# Mutations in a nanobody modelled against RecO

The nanobody covered a mostly helical surface of the DNA repair protein RecO from Eubacteriaceae, together with adjoining strands and loops. Structures and outcomes were computed rather than measured, so each verdict on binding came from a predicted interface.

Target sequence: MALVRTKALVIREQPFQDHDKILTLFTETEGKQKAIAKGARRRKGSLGVATQLFAYGNFVYYPGKNFANINEVTLIEAFYALRGDVMKMALGSYLLELLDVFFDFYQGDPELLKAATHILYYLSENMAASDEALAVGFQLKLTRRQGLGPVLTRCVRSGEREALTAFSIADGGVVTEAYRRAGDQALSADLRRALERLMGESIRDICHGDWDAAVVRQALKLGQAYIAAQVGRRIKSYDFYRQLADGMDPARGKH

Starting nanobody: QVQLVESGGGLVQAGGSLRLSCAASGSIFGILAMGWYRQAPGKQRELVAAILSNGKTQYGDFVKGRFTISRGNAKNTVYLQMNSLSVEDTAVYYCAAFLSDSDGVLTLYWGQGTQVTVSS

Predicted structure:
């Protein structure tokens, strides 16, 4: 069997037997992979640090029927500073779960891998004006690349471009007040403009942009509600992120 | 499956010290962080201290060097040494652990909380 060499991000890790790990890798060239890292849990194992959650590197493995058998990893980025911030780890975990949920094994997207690793870098280096804006940008780019992008420019029920005052999760887009139904979400002009910007701007521009924290928080919650409806399952890491973030909301007394 | 057991809370006079401990047990995988949060009546839960798998620590701004988080020899145990306590430190203190659950997803677990009361 020929060796495979690819960049990959560790999006899940699970213990296996006494000394091993099973990993889920999001790879640049081979899609999502289930891999075994033998000896990764030994005290002096060379694979231990390089196979932790969030690790990004060059993976060398032998393909197997059920598992990629990891031979070596050359670490590119561990996002070490990310591990020093509980809120940023929780948000990073959300991004990893989104990749896991949206892709079957052997499927992937090199552009989403690039976006995810750039966001993790910006989080770990504390470079973003709004960490949550990066997460919304990822939500919107992910859904668009998966053919589920919400319609933000025309009412999904009438085709009208003006007076877009609500969002239909069920129909996947904005609606006018005249076509609004029970269950549609209210959509302020500020929120609609923020969603359009976050959909259209690069991850780099989002990182350096100026964002209203309350509007971005609304966008993040809406984006997650939309994603949950489309995939038909709960995203556990979002629930934990929300619990932490709501408890640390600056508008509620920390500042 | 994961259990966090706290101890060390109680009543202490202002200026005094307490040491909290928390032990994690059960089906534990890759602990990324353990730490302490607190919640006073009518207030939101806030970070007190965390220690991460790389050994780095993080403290809430109100700590101002008075508290120290450390990890026990067992690695599944954390301690919070609280010095120079004041009435404003009165709260329920919760142990928290970030670890991968059985699905390999990072999951936050909470203890039941231990009351700390600082009297003047």
């Amino acid at each position: 069997m020929a060796l495979v060499r690819t960049k990959a991000l560790v999006i899940r890790e699970q213990p296996f037997q006494d000394h091993d790990k099973i990993l889920t890798l999001f790879t640049e060239t081979e899609g999502k992979q289930k891999a075994i890292a033998k000896g990764a849990r030994r005290r002096k194992g060379s694979l231990g640090v390089a196979t932790q959650l969030f690790a990004y590197g060059n993976f060398v493995y032998y393909p197997g029927k059920n598992f990629a058998n990891i031979n070596e990893v050359t670490l590119i980025e561990a996002f070490y500073a990310l591990r020093g911030d509980v809120m940023k780890m929780a948000l990073g975990s959300y991004l990893l779960e989104l990749l896991d949920v949206f892709f079957d094994f052997y499927q992937g997207d090199p552009e989403l891998l690039k976006a995810a690793t750039h966001i993790l870098y910006y989080l770990s280096e504390n470079m973003a004006a709004s960490d949550e804006a990066l997460a919304v940008g990822f939500q919107l780019k992910l859904t668009r690349r998966q053919g589920l992008g919400p319609v933000l420019t025309r009412c999904v029920r009438s085709g009208e471009r003006e007076a877009l005052t609500a969002f239909s999760i069920a129909d996947g887009g904005v609606v006018t007040e005249a076509y609004r139904r029970a269950g549609d979400q209210a959509l302020s002009a500020d929120l609609r403009r923020a969603l359009e910007r976050l959909m259209g701007e690069s991850i780099r521009d989002i990182c350096h942009g100026d964002w209203d924290a309350a509007v971005v928080r609304q966008a993040l919650k809406l984006g997650q509600a939309y994603i949950a409806a489309q995939v038909g399952r709960r995203i556990k890491s979002y629930d934990f992120y929300r619990q932490l973030a709501d408890g640390m909301d600056p508008a509620r007394g920390k500042h | 499956q994961v259990q966090l057991v706290e101890s060390g809370g109680g009543l202490v006079q202002a200026g005094g010290s307490l040491r909290l401990s928390c032990a994690a047990s059960g089906s534990i995988f890759g602990i990324l962080a353990m730490g302490w949060y607190r919640q006073a009546p009518g207030k939101q839960r806030e970070l007190v201290a965390a220690i991460l798998s790389n050994g780095k620590t993080q403290y809430g701004d109100f700590v101002k060097g008075r508290f120290t988080i450390s990890r026990g020899n067992a690695k599944n145990t954390v301690y919070l040494q609280m010095n120079s306590l004041s009435v404003e430190d009165t709260a329920v203190y919760y142990c928290a652990a970030f670890l991968s659950d059985s699905d390999g997803v990072l999951t936050l677990y909470w203890g039941q909380g231990t009351q700390v009361t600082v009297s003047s």

Residues were numbered sequentially along each chain, without an antibody scheme. The surface comprised a strand at target R12 to P15, a helix-and-loop region from target Y80 to S93, and a helix bearing target K236, F240 and L244. Each variant was made from and compared with the reference, the best design so far, which was initially the starting nanobody. All mutations were in the binder.

## 1. F29->M and L106->H

Combining F29->M in CDR1 with L106->H in CDR3 was predicted to weaken binding. Binder F29 had rested against target P15, and binder L106 against target M89 and S93. The variant could not be placed reliably, leaving open which contact suffered, and the reference was unchanged.

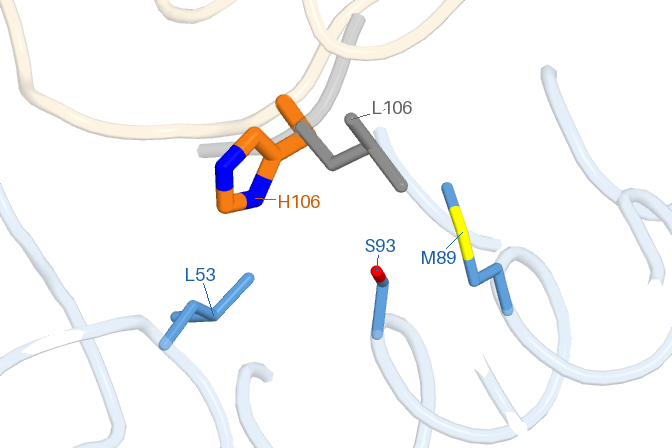
L106->H beside target L53, M89 and S93, with the old side chain in gray, the new one in orange and target residues in blue. Throughout, dashed lines are the polar contacts of just the one model drawn; the text goes by what most predictions agree on, which may be fewer bonds.

## 2. D103->E and L108->Y

The CDR3 mutations D103->E and L108->Y gave a poorer predicted binder and were dropped. Binder D103 had formed a backbone hydrogen bond to target R12 and a salt bridge with target K236, while binder L108 lay against target F240 and L244. Both replacements were larger and may have fitted less well, but no dependable structure showed this.

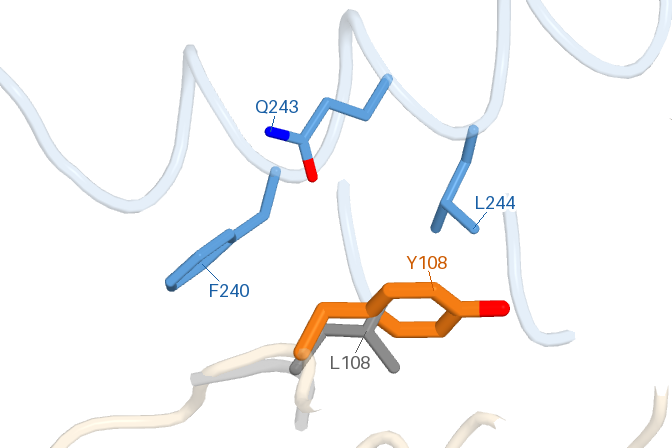
L108->Y with target F240, Q243 and L244.

## 3. V105->L and T107->D

With V105->L and T107->D in CDR3, the nanobody was predicted to bind more weakly, and neither was kept. Binder V105 had only grazed target E97, K236 and S237, whereas binder T107 sat against target F240. A carboxylate may have suited that aromatic neighbor poorly, although the variant's placement was uncertain and neither mutation was tested alone.

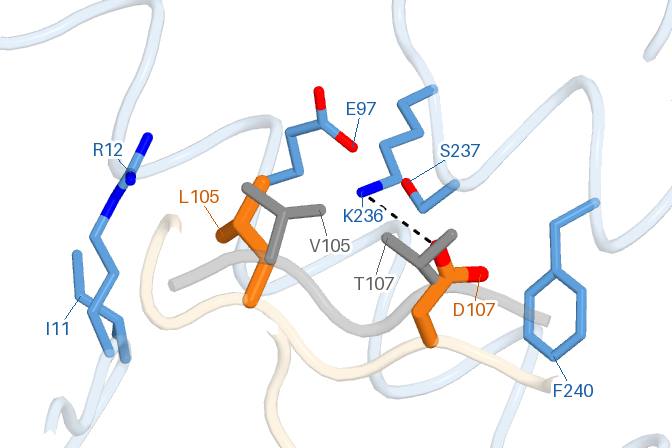
V105->L and T107->D near target R12, E97, K236, S237 and F240.

## 4. L32->D

The single CDR1 mutation L32->D was predicted to be damaging, so the reference stood. Binder L32 had made a hydrophobic contact with target M89. In this background, the shorter, charged aspartate may have given up packing without compensation, but the model was too uncertain to assign new contacts.

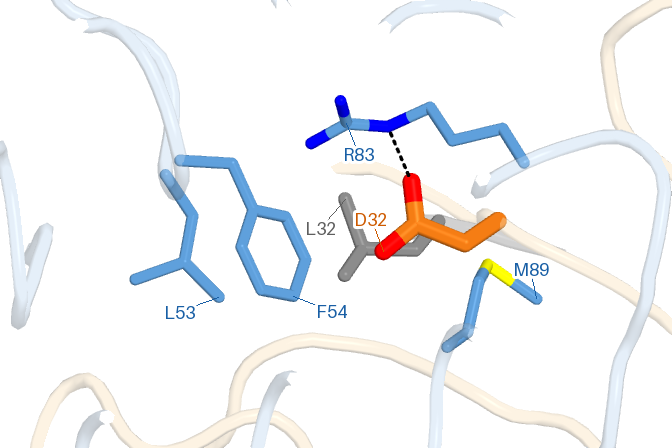
L32->D among target L53, F54, R83 and M89.

## 5. L52->I and D101->G

Together, L52->I in CDR2 and D101->G in CDR3 were predicted to be tolerated, with binding about unchanged. Binder L52 had touched target R83, G84 and M89, of which isoleucine retained only R83, and glycine removed the salt bridge from binder D101 to target K236. Binder F98 also lost target V86. New contacts from binder A33 to target M89 and binder W110 to target L244 may have offset these losses. The pair was not carried forward.

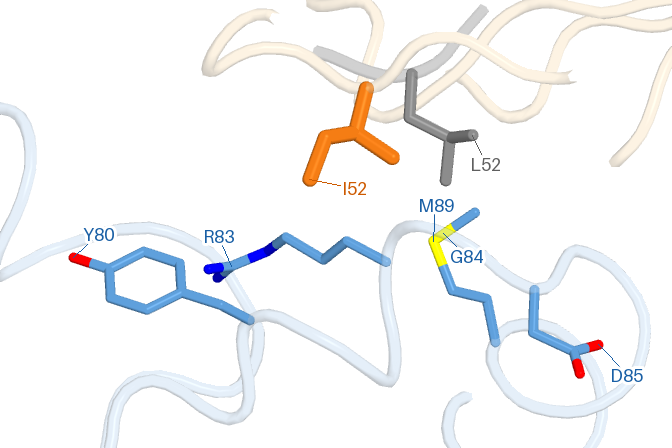
L52->I with target Y80, R83, G84, D85 and M89.

## 6. G104->E and L106->N

A far poorer predicted binder resulted from G104->E and L106->N in CDR3, and it was set aside. Binder G104 had skimmed target R12, E13 and Q14, and binder L106 had met target M89 and S93. Glutamate may have crowded the strand, or asparagine may have sacrificed hydrophobic packing; no trustworthy complex distinguished these possibilities.

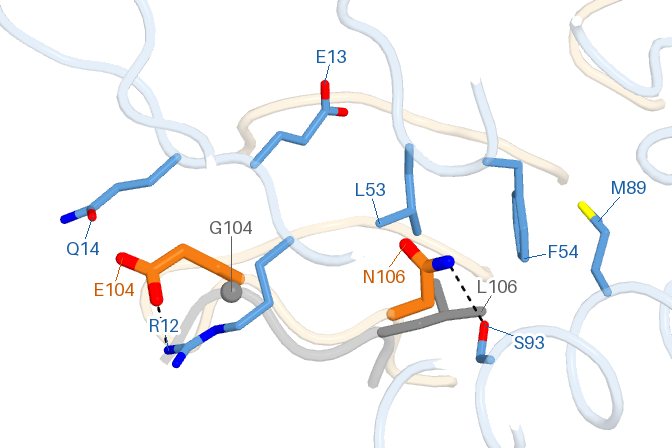
G104->E and L106->N near target R12, E13, Q14, M89 and S93.

## 7. D101->Y and L106->T

The CDR3 pair D101->Y and L106->T was predicted to weaken binding greatly and was discarded. It removed the charge that had paired with target K236 and shortened the side chain facing target M89 and S93. The new arrangement was unresolved. Because variant 5 had tolerated losing that charge, the tyrosine's bulk or the missing leucine seemed likelier causes.

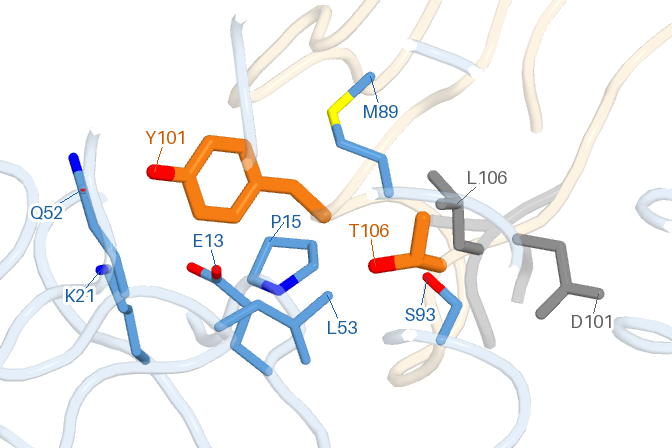
D101->Y and L106->T near target E13, P15, L53, M89 and S93.

## 8. N54->I and L99->V

The variant carrying N54->I in CDR2 and L99->V in CDR3 was predicted to bind far more tightly and became the reference. Binder N54 had contacted target Y80, and isoleucine reached target R83 and G84 as well. Neither residue at binder position 99 touched RecO consistently. Elsewhere, binder L108 gained contact with target Q243, binder W110 hydrogen-bonded to that glutamine and met target L244, and binder D101 lost its salt bridge. Broader CDR2 packing, an indirect adjustment of CDR3, or both could have accounted for the gain.

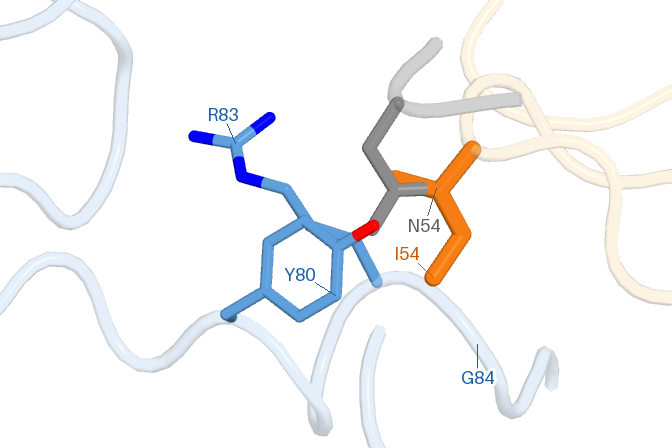
N54->I beside target Y80, R83 and G84.

## 9. L52->V and D103->Q

Introducing L52->V and D103->Q was predicted to be severely damaging, and neither was retained. In the reference, binder L52 spanned target R83 through V86, and binder D103 bonded to target R12 and K236. Valine had less reach and glutamine could not form a salt bridge. Either might have mattered, but the variant yielded no reliable binding geometry.

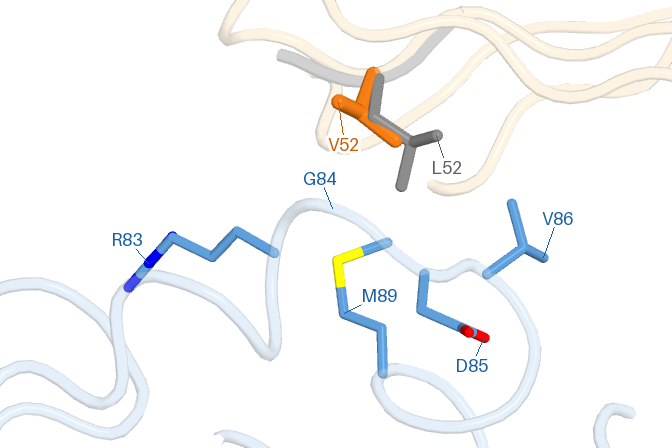
L52->V laid onto the earlier design's pose, with target R83, G84, D85, V86 and M89.

## 10. L52->F

On its own, L52->F was predicted to strengthen binding, and it entered the reference. Phenylalanine kept the leucine's contacts with target R83 through V86 and added target M89, suggesting that the ring filled this patch more completely. The gain came despite lost contacts between binder I54, T107 and L108 and target G84, F240 and Q243, respectively.

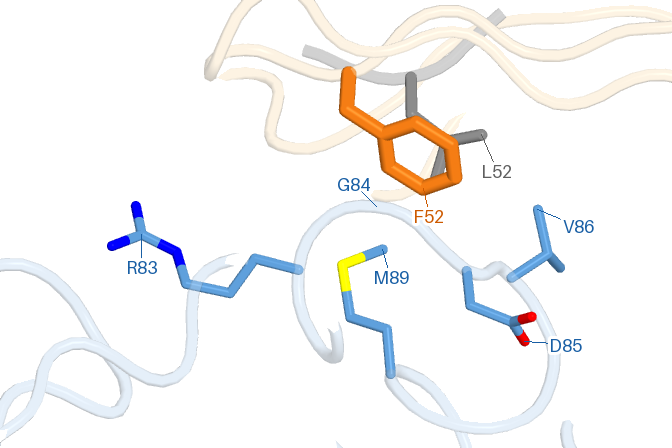
L52->F against target R83, G84, D85, V86 and M89.

## 11. S100->T

The CDR3 mutation S100->T left predicted binding about the same and was not adopted. Both serine and threonine only brushed target E13, so the extra methyl group apparently had little to engage.

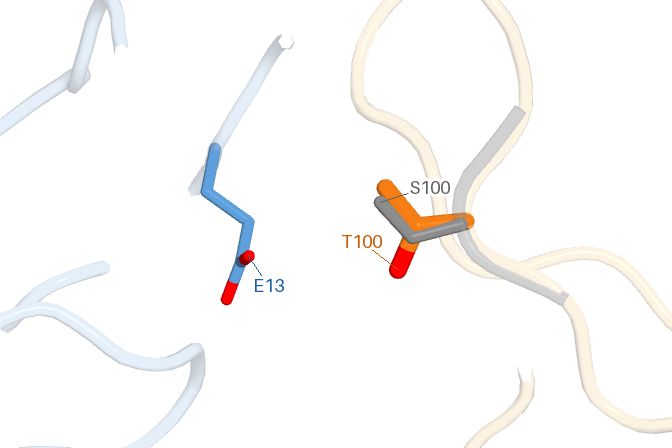
S100->T near target E13.

## 12. V105->S

V105->S produced a better predicted binder, which became the reference. Both side chains made only marginal contact with target R12 and K236, and binder F29 lost a contact with target K21. These contacts did not explain the gain, although a small hydroxyl group may have suited the charged surroundings better than valine did.

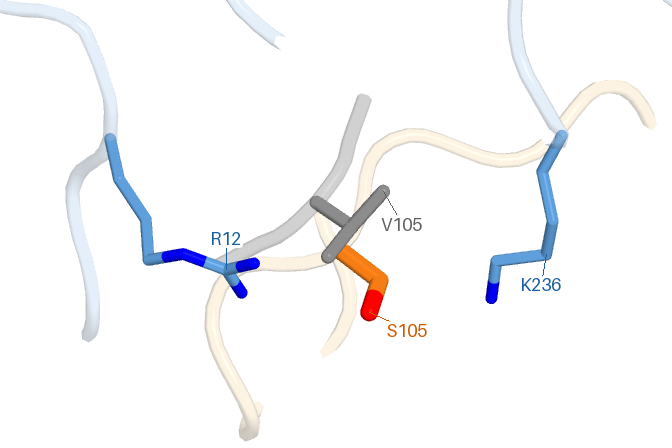
V105->S with target R12 and K236.

## 13. L32->D and I54->N

The combination of L32->D and I54->N was predicted to be advantageous, and both were carried forward. Binder D32 preserved the leucine's contact with target M89 and added a salt bridge to target R83. Whereas binder I54 had leaned on target R83, asparagine contacted target Y80 and R83 and hydrogen-bonded to both backbones. Binder D103 gained a salt bridge to target K236, binder G104 a backbone hydrogen bond to target E13, and binder L106 a contact with target M89.

Variant 4 had also contained binder D32 and N54 but lacked F52, V99 and S105. The value of this polar pair therefore appeared to depend on the surrounding sequence.

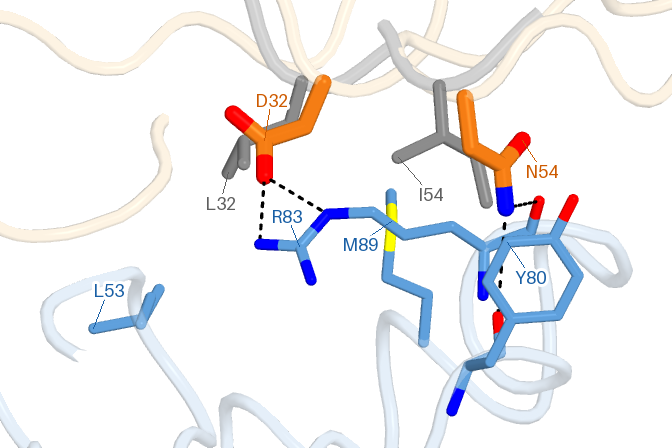
L32->D and I54->N with target L53, Y80, R83 and M89.

## 14. L108->Y

With L108->Y alone, the nanobody was predicted to bind far more weakly, and leucine was retained. Binder L108 had contacted target F240, Q243 and L244; tyrosine kept only F240 and L244. Hydrogen bonds from binder N54 to target Y80 and binder S105 to target K236 disappeared, as did the contact of binder F98 with target L244. These scattered losses suggested that the larger ring disturbed the nanobody's seating.

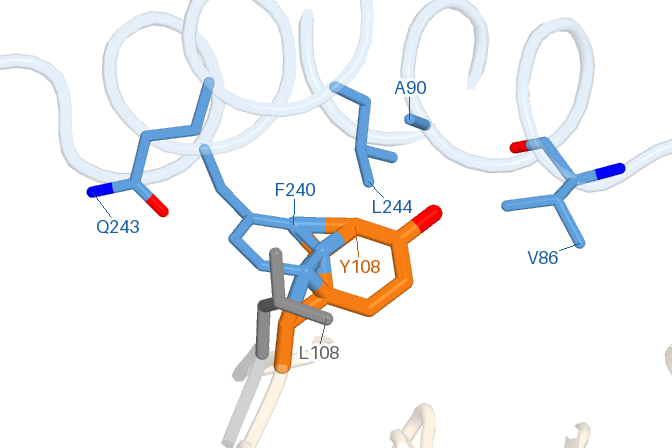
L108->Y among target V86, A90, F240, Q243 and L244.

## 15. S105->D and T107->E

S105->D with T107->E made a much poorer predicted binder, leaving the reference in place. Binder S105 and T107 had both hydrogen-bonded to target K236, with the threonine also touching target F240. Both new carboxylates formed salt bridges to target K236, and the aspartate also paired with target R12. However, binder D103 lost its own bridge, position 107 lost target F240, and binder N54 lost some contact with target Y80 and R83. Three acids may have competed for one lysine, at a cost not repaid by added packing from binder F98 and L106.

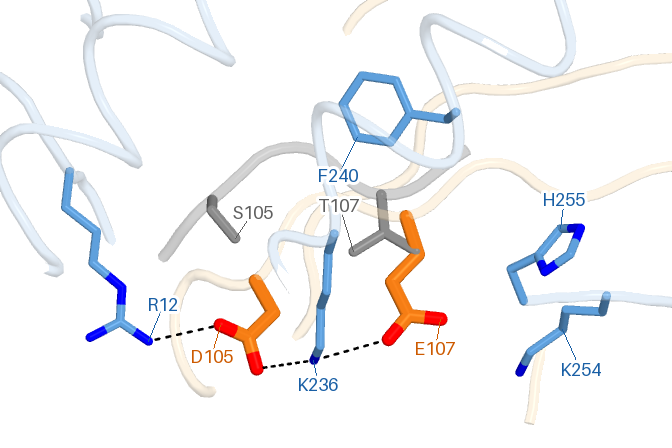
S105->D and T107->E near target R12, K236 and F240.

## The resulting design and the preferences of the site

Variant 13 was the best overall and was predicted to bind far more tightly than the starting nanobody. It differed from the start by L32->D, L52->F, L99->V and V105->S.

Final nanobody: QVQLVESGGGLVQAGGSLRLSCAASGSIFGIDAMGWYRQAPGKQRELVAAIFSNGKTQYGDFVKGRFTISRGNAKNTVYLQMNSLSVEDTAVYYCAAFVSDSDGSLTLYWGQGTQVTVSS

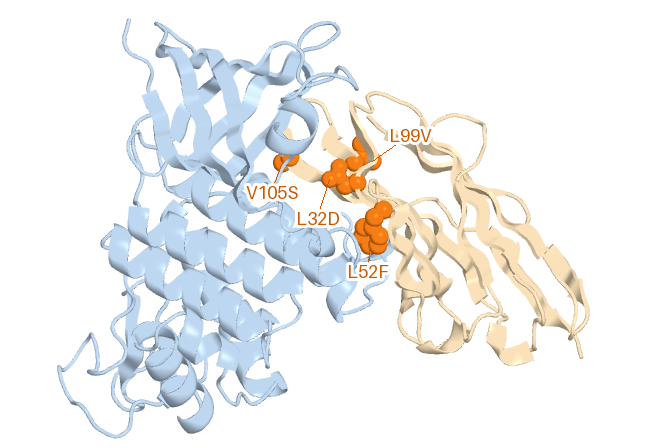
The final complex, with the target in pale blue, the binder in pale orange and side chains differing from the start as orange spheres.

The predictions favored a hydrophobic center, with binder F52 across target R83 to V86 and M89, binder L106 against target L53 and M89, and binder F98 and L108 against target F240 and L244. Framework residues Y37 and W110 of the binder also covered target L244. Around this center they favored specific polar contacts: binder D103 and G104 along the target strand, and binder D103, S105 and T107 around target K236. Binder D32 and N54 suited target R83 in the background containing binder F52, V99 and S105.

The predictions disfavored tyrosine in place of leucine at binder position 108, and acids at both 105 and 107, despite their new salt bridges. Polar replacements of binder L106 and changes to D103 or G104 also accompanied weaker predicted binding, although each was tested only alongside another mutation.